# Fitting a helical minibinder to L-rhamnose mutarotase

The site on this L-rhamnose mutarotase from Pseudomonadota posed a problem of mixed chemistry. Its helices and a neighbouring loop set tryptophan, leucine, methionine and proline among acidic and basic side chains, so a binder had to accommodate both oily and charged surfaces.

Target: MPRRYYALDLRDDDAAIAEYERLHQPGNVWPEIAATIHASGIEEMEIFRTGNRLVMVVQVPDDYDVPIKRQVDDPMTHAWEALMDRYQQRLPWAETGQKWVPMARIFSLAETLSAGLSGKKT

Starting binder: NDKLLSEEEDEREREMLKAMEEYLEVILQQAKQNGGDGDLIDKVEEVLKKIREFMKEKEEKGFKLNEDDAKYIDELLDLFMDVQAEYRKQ

This is the structural model for those sequences.
Amino acid sequence: MPRRYYALDLRDDDAAIAEYERLHQPGNVWPEIAATIHASGIEEMEIFRTGNRLVMVVQVPDDYDVPIKRQVDDPMTHAWEALMDRYQQRLPWAETGQKWVPMARIFSLAETLSAGLSGKKT
Amino acid sequence: NDKLLSEEEDEREREMLKAMEEYLEVILQQAKQNGGDGDLIDKVEEVLKKIREFMKEKEEKGFKLNEDDAKYIDELLDLFMDVQAEYRKQ
């Protein structure tokens, strides 16, 4: 059950941060957005904040080997993303048109422990 | 109230209002086609009219916003969110 991790910033402004969090509460997030995410095959999506930094964790099925896609020119998705632009701040290294930037895993305890066992056979 | 927003802020608010207008047009058409609640239709039409009138006025003046405009946009956003919440109940 693999997870994908993404980073994004909010504008470093207490009011913007507070409003972003409010808009993502279950009663405030638009149900059509949640339905679109679920219909794309995503099993879970969580967003975490520390200061103005966000980490989004996306859980996908084991056989999910395609990029996460977004509908183009869907008016509701477009309106939601435009509203989010009020509060979000692109990372300096984001590519043109990229909001959420994928994060690379740089450490795995399990891989480290497995490599130690393999090394003993040498 | 005479203090202008930055060009970046102007463009951001302009794009948000355009997206809100497009969304309202979709839900209005869906509500009319599905025999939707007349109160919802009236609310959508009222907010859509306000957004269109504001956008027309500002487009004619190069879409330069001041602080009073920003406050009015916040009011439009509140109205939009109320209509969106009402639509969700359908």
């Amino acid at each position: 059950m693999p997870r994908r991790y993404y980073a994004l910033d909010l504008r470093d402004d207490d009011a913007a941060i507070a409003e972003y969090e409010r808009l993502h509460q279950p009663g405030n997030v638009w149900p059509e957005i949640a339905a679109t995410i679920h219909a794309s095959g995503i099993e879970e999506m969580e967003i975490f904040r520390t200061g103005n930094r966000l980490v989004m964790v996306v859980q996908v099925p084991d056989d999910y080997d395609v990029p996460i896609k977004r509908q183009v020119d869907d008016p509701m998705t477009h309106a939601w993303e435009a509203l989010m632009d009020r509060y979000q701040q692109r990372l300096p290294w984001a590519e043109t048109g990229q909001k959420w930037v994928p994060m690379a895993r740089i450490f795995s305890l399990a891989e480290t422990l497995s490599a130690g066992l393999s090394g003993k056979k040498t | 109230n005479d203090k202008l927003l930055s060009e970046e802020e102007d463009e951001r608010e302009r794009e948000m209002l355009k997206a809100m207008e497009e969304y309202l047009e979709v839900i209005l058409q869906q509500a009319k086609q599905n025999g939707g609640d007349g109160d919802l239709i009236d609310k959508v039409e009222e907010v859509l009219k306000k957004i269109r009138e504001f956008m027309k006025e500002k487009e004619e003046k190069g879409f330069k916003l001041n602080e009073d405009d920003a406050k009015y946009i916040d009011e439009l956003l509140d109205l939009f969110m109320d209509v969106q919440a009402e639509y969700r109940k359908q």

The 90-residue binder faced the site with its first and third helices. Each step made one or more swaps in the template, the best design up to that point. All structures and effects came from computational predictions, and none was measured.

## 1. Position 12

R to S at position 12 was predicted to bind worse. The arginine, in helix 1, had sat near the like charge of target R11. Serine removed that repulsion but made no lasting contact, and was perhaps too short to reach the surface. The template stayed.

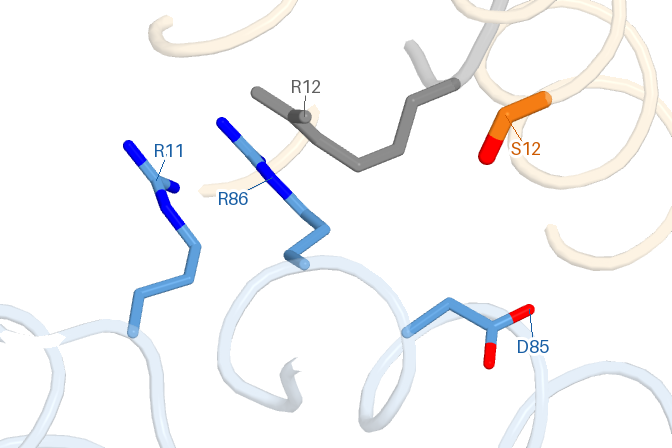
R to S at position 12 near target R11, D85 and R86, with the old side chain gray, the new one orange and target residues blue. In every panel, a dashed line is a polar contact in that particular model; the text goes by what most predictions agree on, which may be fewer bonds.

## 2. Position 13

Swapping E to K at position 13 was predicted to be strongly deleterious. This helix 1 glutamate had formed a salt bridge with target R86, and with lysine the binder could not be placed reliably. Attraction had probably become repulsion, and E13 was kept.

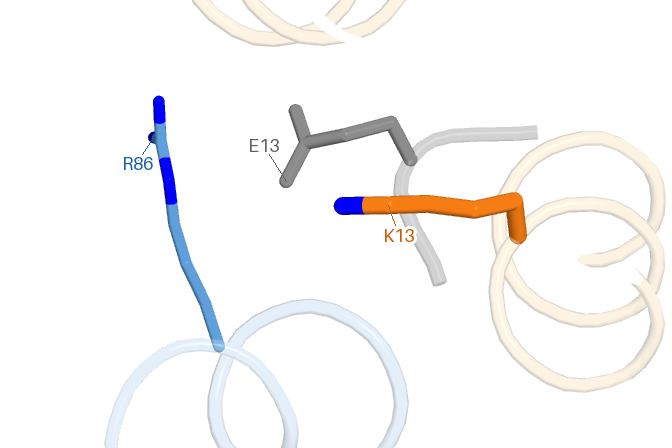
E to K at position 13, beside target R86.

## 3. Position 80

With F to W at position 80, the design was predicted to bind worse. The helix 3 phenylalanine had rested against target W30. Tryptophan kept that contact and reached target A79 too, so the contacts did not explain the loss. F80 remained.

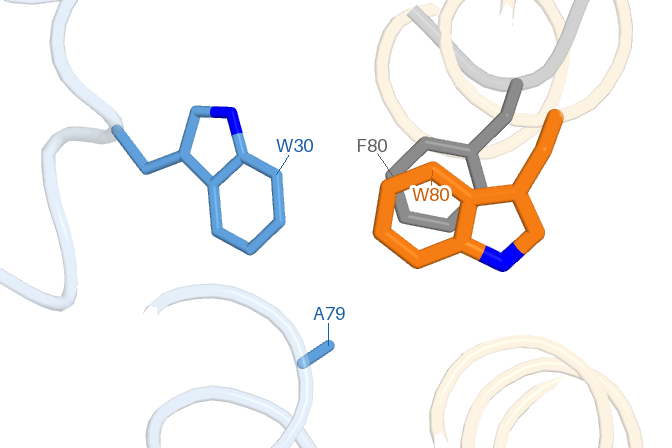
F to W at position 80, with target W30 and A79.

## 4. Positions 23 and 88

Y to F at position 23 and R to Y at position 88 were together predicted to be neutral. In helix 1, F23 kept the tyrosine's contact with target M76 but lost target A79. In helix 3, Y88 still lay against target P31, but traded a hydrogen bond to the backbone of target G27 for one to target E32. Gains and losses may have cancelled, and neither swap was adopted.

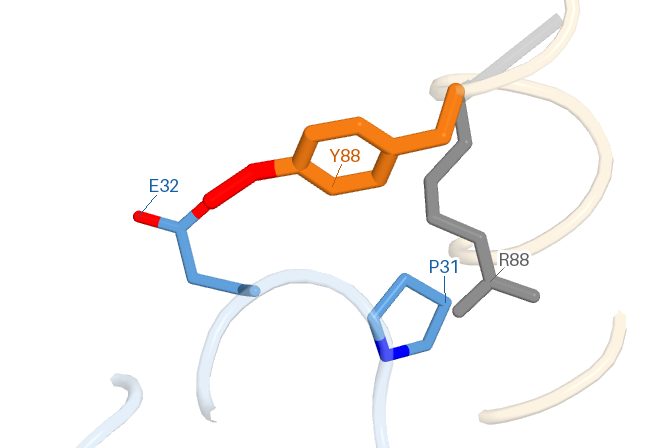
R to Y at position 88 near target P31 and E32, with the old binder laid onto the new pose.

## 5. Position 74

D to A at position 74 was predicted to bind far worse. From helix 3, the aspartate had made another salt bridge to target R86. Alanine could not pair with that charge, which likely explained why no dependable binding mode emerged. The template was unchanged.

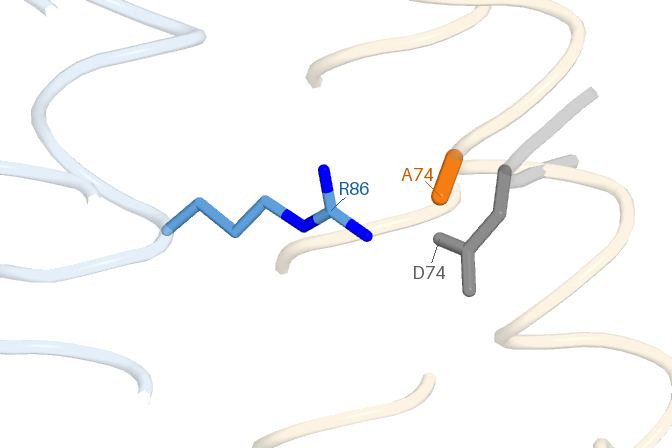
D to A at position 74, facing target R86.

## 6. Position 77

The swap of L to M at position 77 was predicted to be deleterious. Methionine preserved this helix 3 residue's contact with target L83 and added target W30. Elsewhere contacts came and went, with binder Q84 leaving W30 and binder V26 leaving target P75. That rearrangement may have outweighed the gain, and leucine stayed.

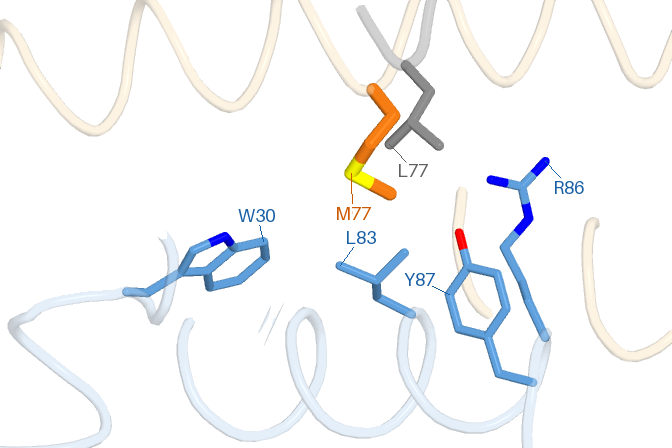
L to M at position 77, among target W30, L83, R86 and Y87.

## 7. Position 81

M to V at position 81 was also predicted to bind worse. The helix 3 methionine had only grazed target L23, W30 and L83, yet valine left the complex uncertain. Shorter reach or valine's weaker preference for helices could have been responsible. The swap was dropped.

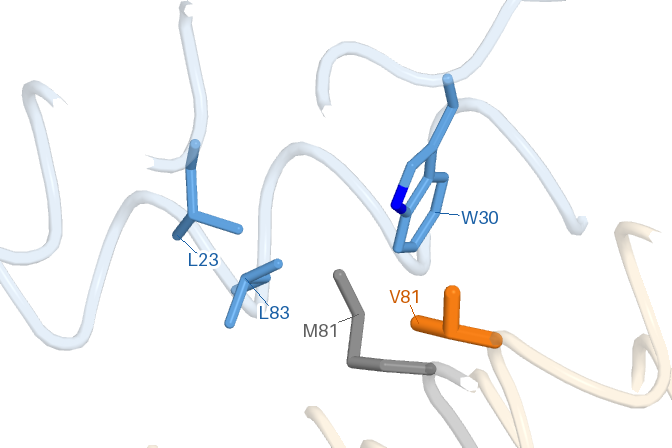
M to V at position 81, near target L23, W30 and L83.

## 8. Position 22

E to R at position 22 was predicted to leave binding about the same. This helix 1 residue gave up a hydrogen bond to target H78 for a salt bridge with target D73. One polar link apparently stood in for the other, and the template kept E22.

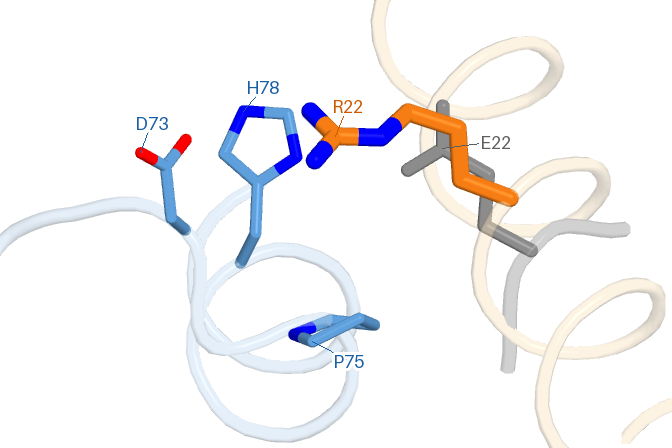
E to R at position 22, with target D73, P75 and H78.

## 9. Positions 22 and 23

Combining E to F at position 22 with Y to F at position 23 was predicted to be deleterious. The original pair had engaged target H78, M76 and A79, whereas the two phenylalanines gave no trustworthy arrangement to inspect. Neither swap could be blamed individually, and both were set aside.

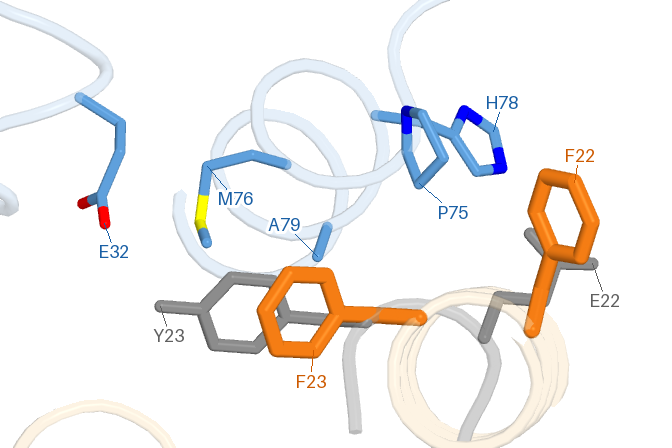
E to F at position 22 and Y to F at position 23, near target E32, P75, M76, H78 and A79.

## 10. Position 23

For Y to I at position 23, the prediction was worse binding. Isoleucine held on to target M76 but exchanged target A79 for P75, while binder M16, V26 and Q84 lost contacts. An aromatic ring may have seated helix 1 better than a branched chain. Y23 stayed.

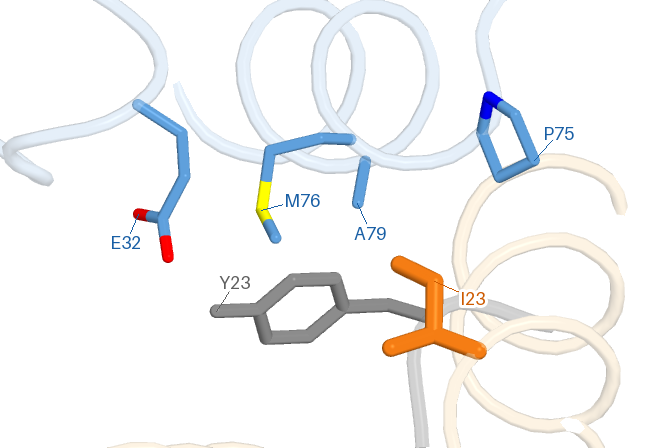
Y to I at position 23, with target E32, P75, M76 and A79.

## 11. Position 19

A to I at position 19 was predicted to bind worse. The alanine in helix 1 had nestled against target H78 and A79, and with isoleucine the docking became uncertain. There was probably little room for extra bulk, and alanine was retained.

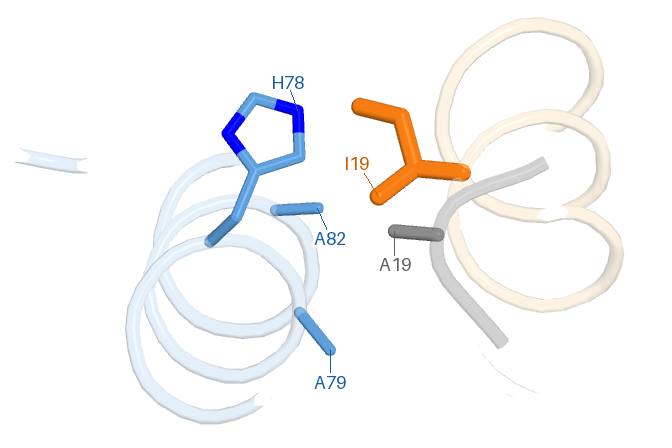
A to I at position 19, opposite target H78, A79 and A82.

## 12. Position 74

D to Y at position 74 was predicted to be highly deleterious. Tyrosine removed the salt bridge to target R86 and yielded no convincing complex. With a small and a large replacement faring alike, the missing charge was the likelier cause. D74 stayed in the template.

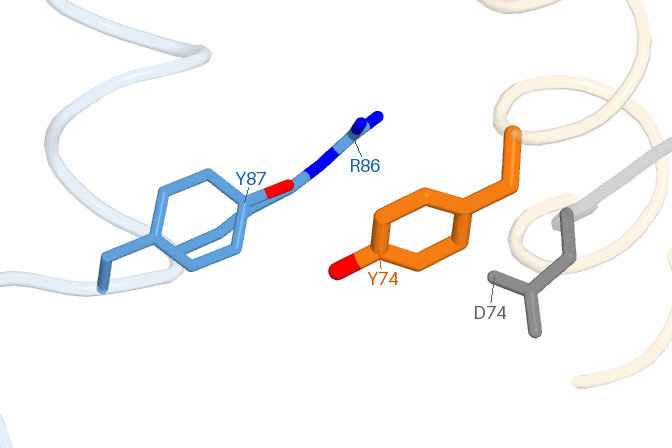
D to Y at position 74, near target R86 and Y87.

## 13. Positions 12 and 77

A design with R to K at position 12 and L to K at position 77 was predicted to bind far worse, and its placement was unclear. K12 preserved the positive charge that had lain near target R11, while K77 put a charge where leucine had met target L83. The latter was a plausible culprit, though it was not tested alone. Both were discarded.

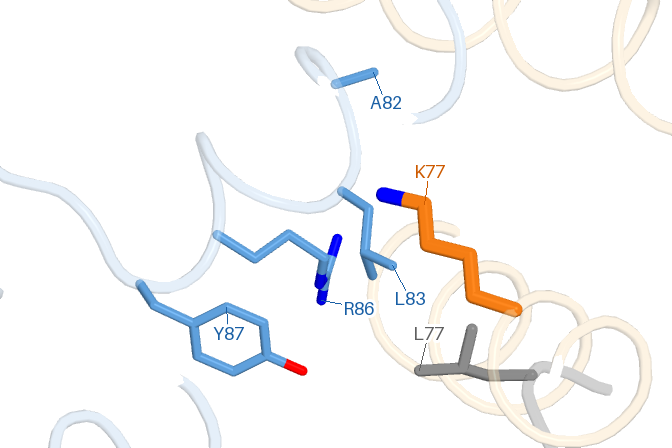
L to K at position 77, with target A82, L83, R86 and Y87.

## 14. Positions 16 and 84

M to Y at position 16 and Q to L at position 84 were jointly predicted to be beneficial. In helix 1, Y16 covered target L83 and R86 as methionine had, and extended to target A82. In helix 3, L84 stayed against target W30 but gave up a hydrogen bond to target E32. Better nonpolar packing may have helped, though the credit could not be divided. This design became the template.

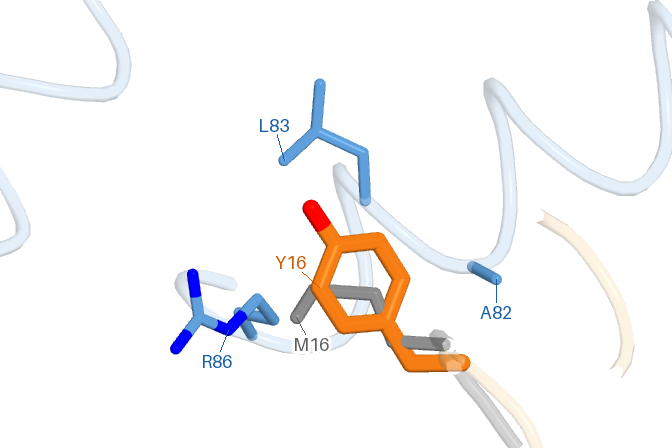
M to Y at position 16, against target A82, L83 and R86.

## 15. Position 12

R to I at position 12 was predicted to bind better. In this template the arginine had leaned on target D85 while still lying near target R11. Isoleucine shed the like charge and lay against both target D85 and R86. Given serine's result, the benefit seemed to require packing as well as charge removal. I12 was carried forward.

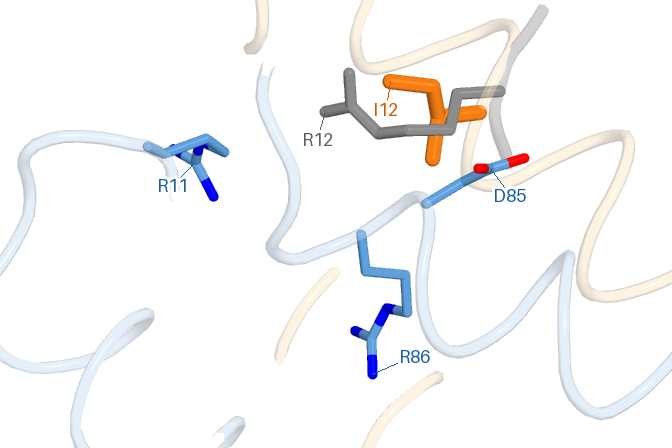
R to I at position 12, with target R11, D85 and R86.

## 16. Position 74

Changing D to Q at position 74 was predicted to be deleterious. The salt bridge dwindled to a faint touch on target R86, suggesting that a neutral amide could not substitute for the carboxylate. The template kept its aspartate.

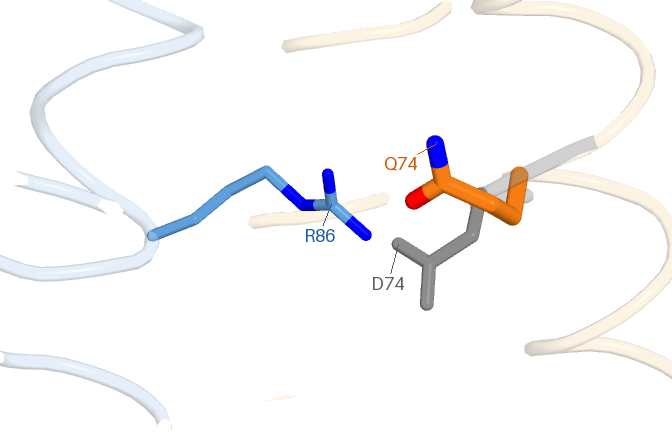
D to Q at position 74, beside target R86.

## 17. Position 73

I to V at position 73 was predicted to bind worse. Both side chains only brushed target R86 from helix 3, but with valine, binder E13 lost its packing against R86 and binder E22 its hydrogen bond to target H78. Isoleucine may have helped position helix 1, and it was kept.

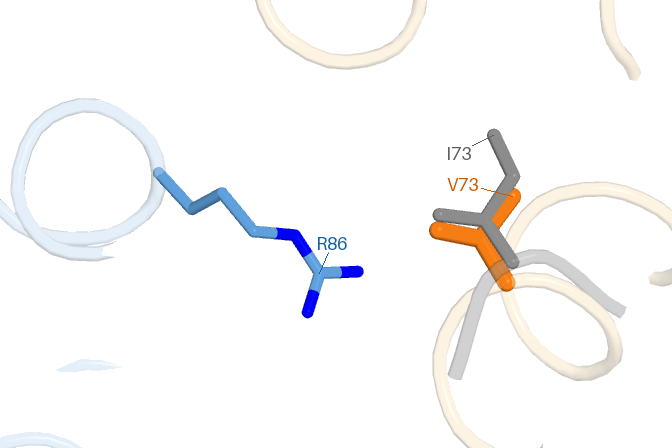
I to V at position 73, near target R86.

## 18. Position 22

With E to F at position 22, the design was predicted to bind far better. In place of the hydrogen bond to target H78, the ring lay across target P75, M76 and A79, a nonpolar patch that likely suited it. The binder shifted: its Y16 left target A82 and hydrogen-bonded to target Y87, while its Y23 left target P75 and A79 and hydrogen-bonded to target E32.

That last bond needed the hydroxyl missing in step 9, which might explain the different outcome, although the template had also changed. F22 was adopted.

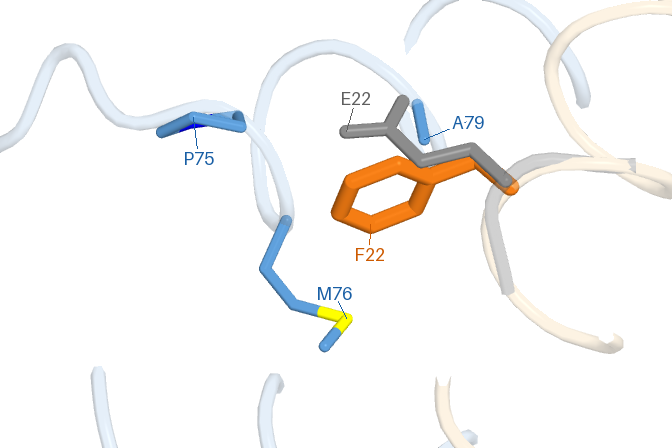
E to F at position 22 near target P75, M76 and A79, with the old binder laid onto the new pose.

## What this target wants from a binder

The best design carried I12, Y16, F22 and L84. It was predicted to bind far better than the starting binder, with a confidently modelled interface.

Final binder: NDKLLSEEEDEIEREYLKAMEFYLEVILQQAKQNGGDGDLIDKVEEVLKKIREFMKEKEEKGFKLNEDDAKYIDELLDLFMDVLAEYRKQ

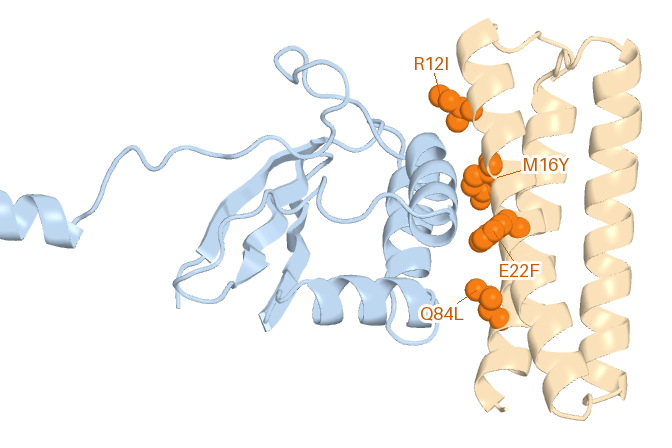
The final complex, with the target pale blue, the binder pale orange and side chains that differ from the start as orange spheres.

The predictions favored acidic side chains at binder positions 13 and 74, both paired with target R86. Around that arginine they favored isoleucine at binder positions 12 and 73, along with tyrosine at 16, whose benefit was seen only together with L84.

On the nonpolar surfaces, the preferred binder had phenylalanine at 22 over target P75, M76 and A79, with tyrosine at 23 reaching target W30 and E32. It kept a small alanine at 19, leucine at 77, phenylalanine at 80 against target W30, and methionine at 81 against target R22, L23 and N28.

Above all, the predictions argued against reversing or removing the negative charges facing target R86. They also disfavored extra bulk at binder positions 19 and 80, shorter side chains at 12, 73 and 81, and probably a charge at 77.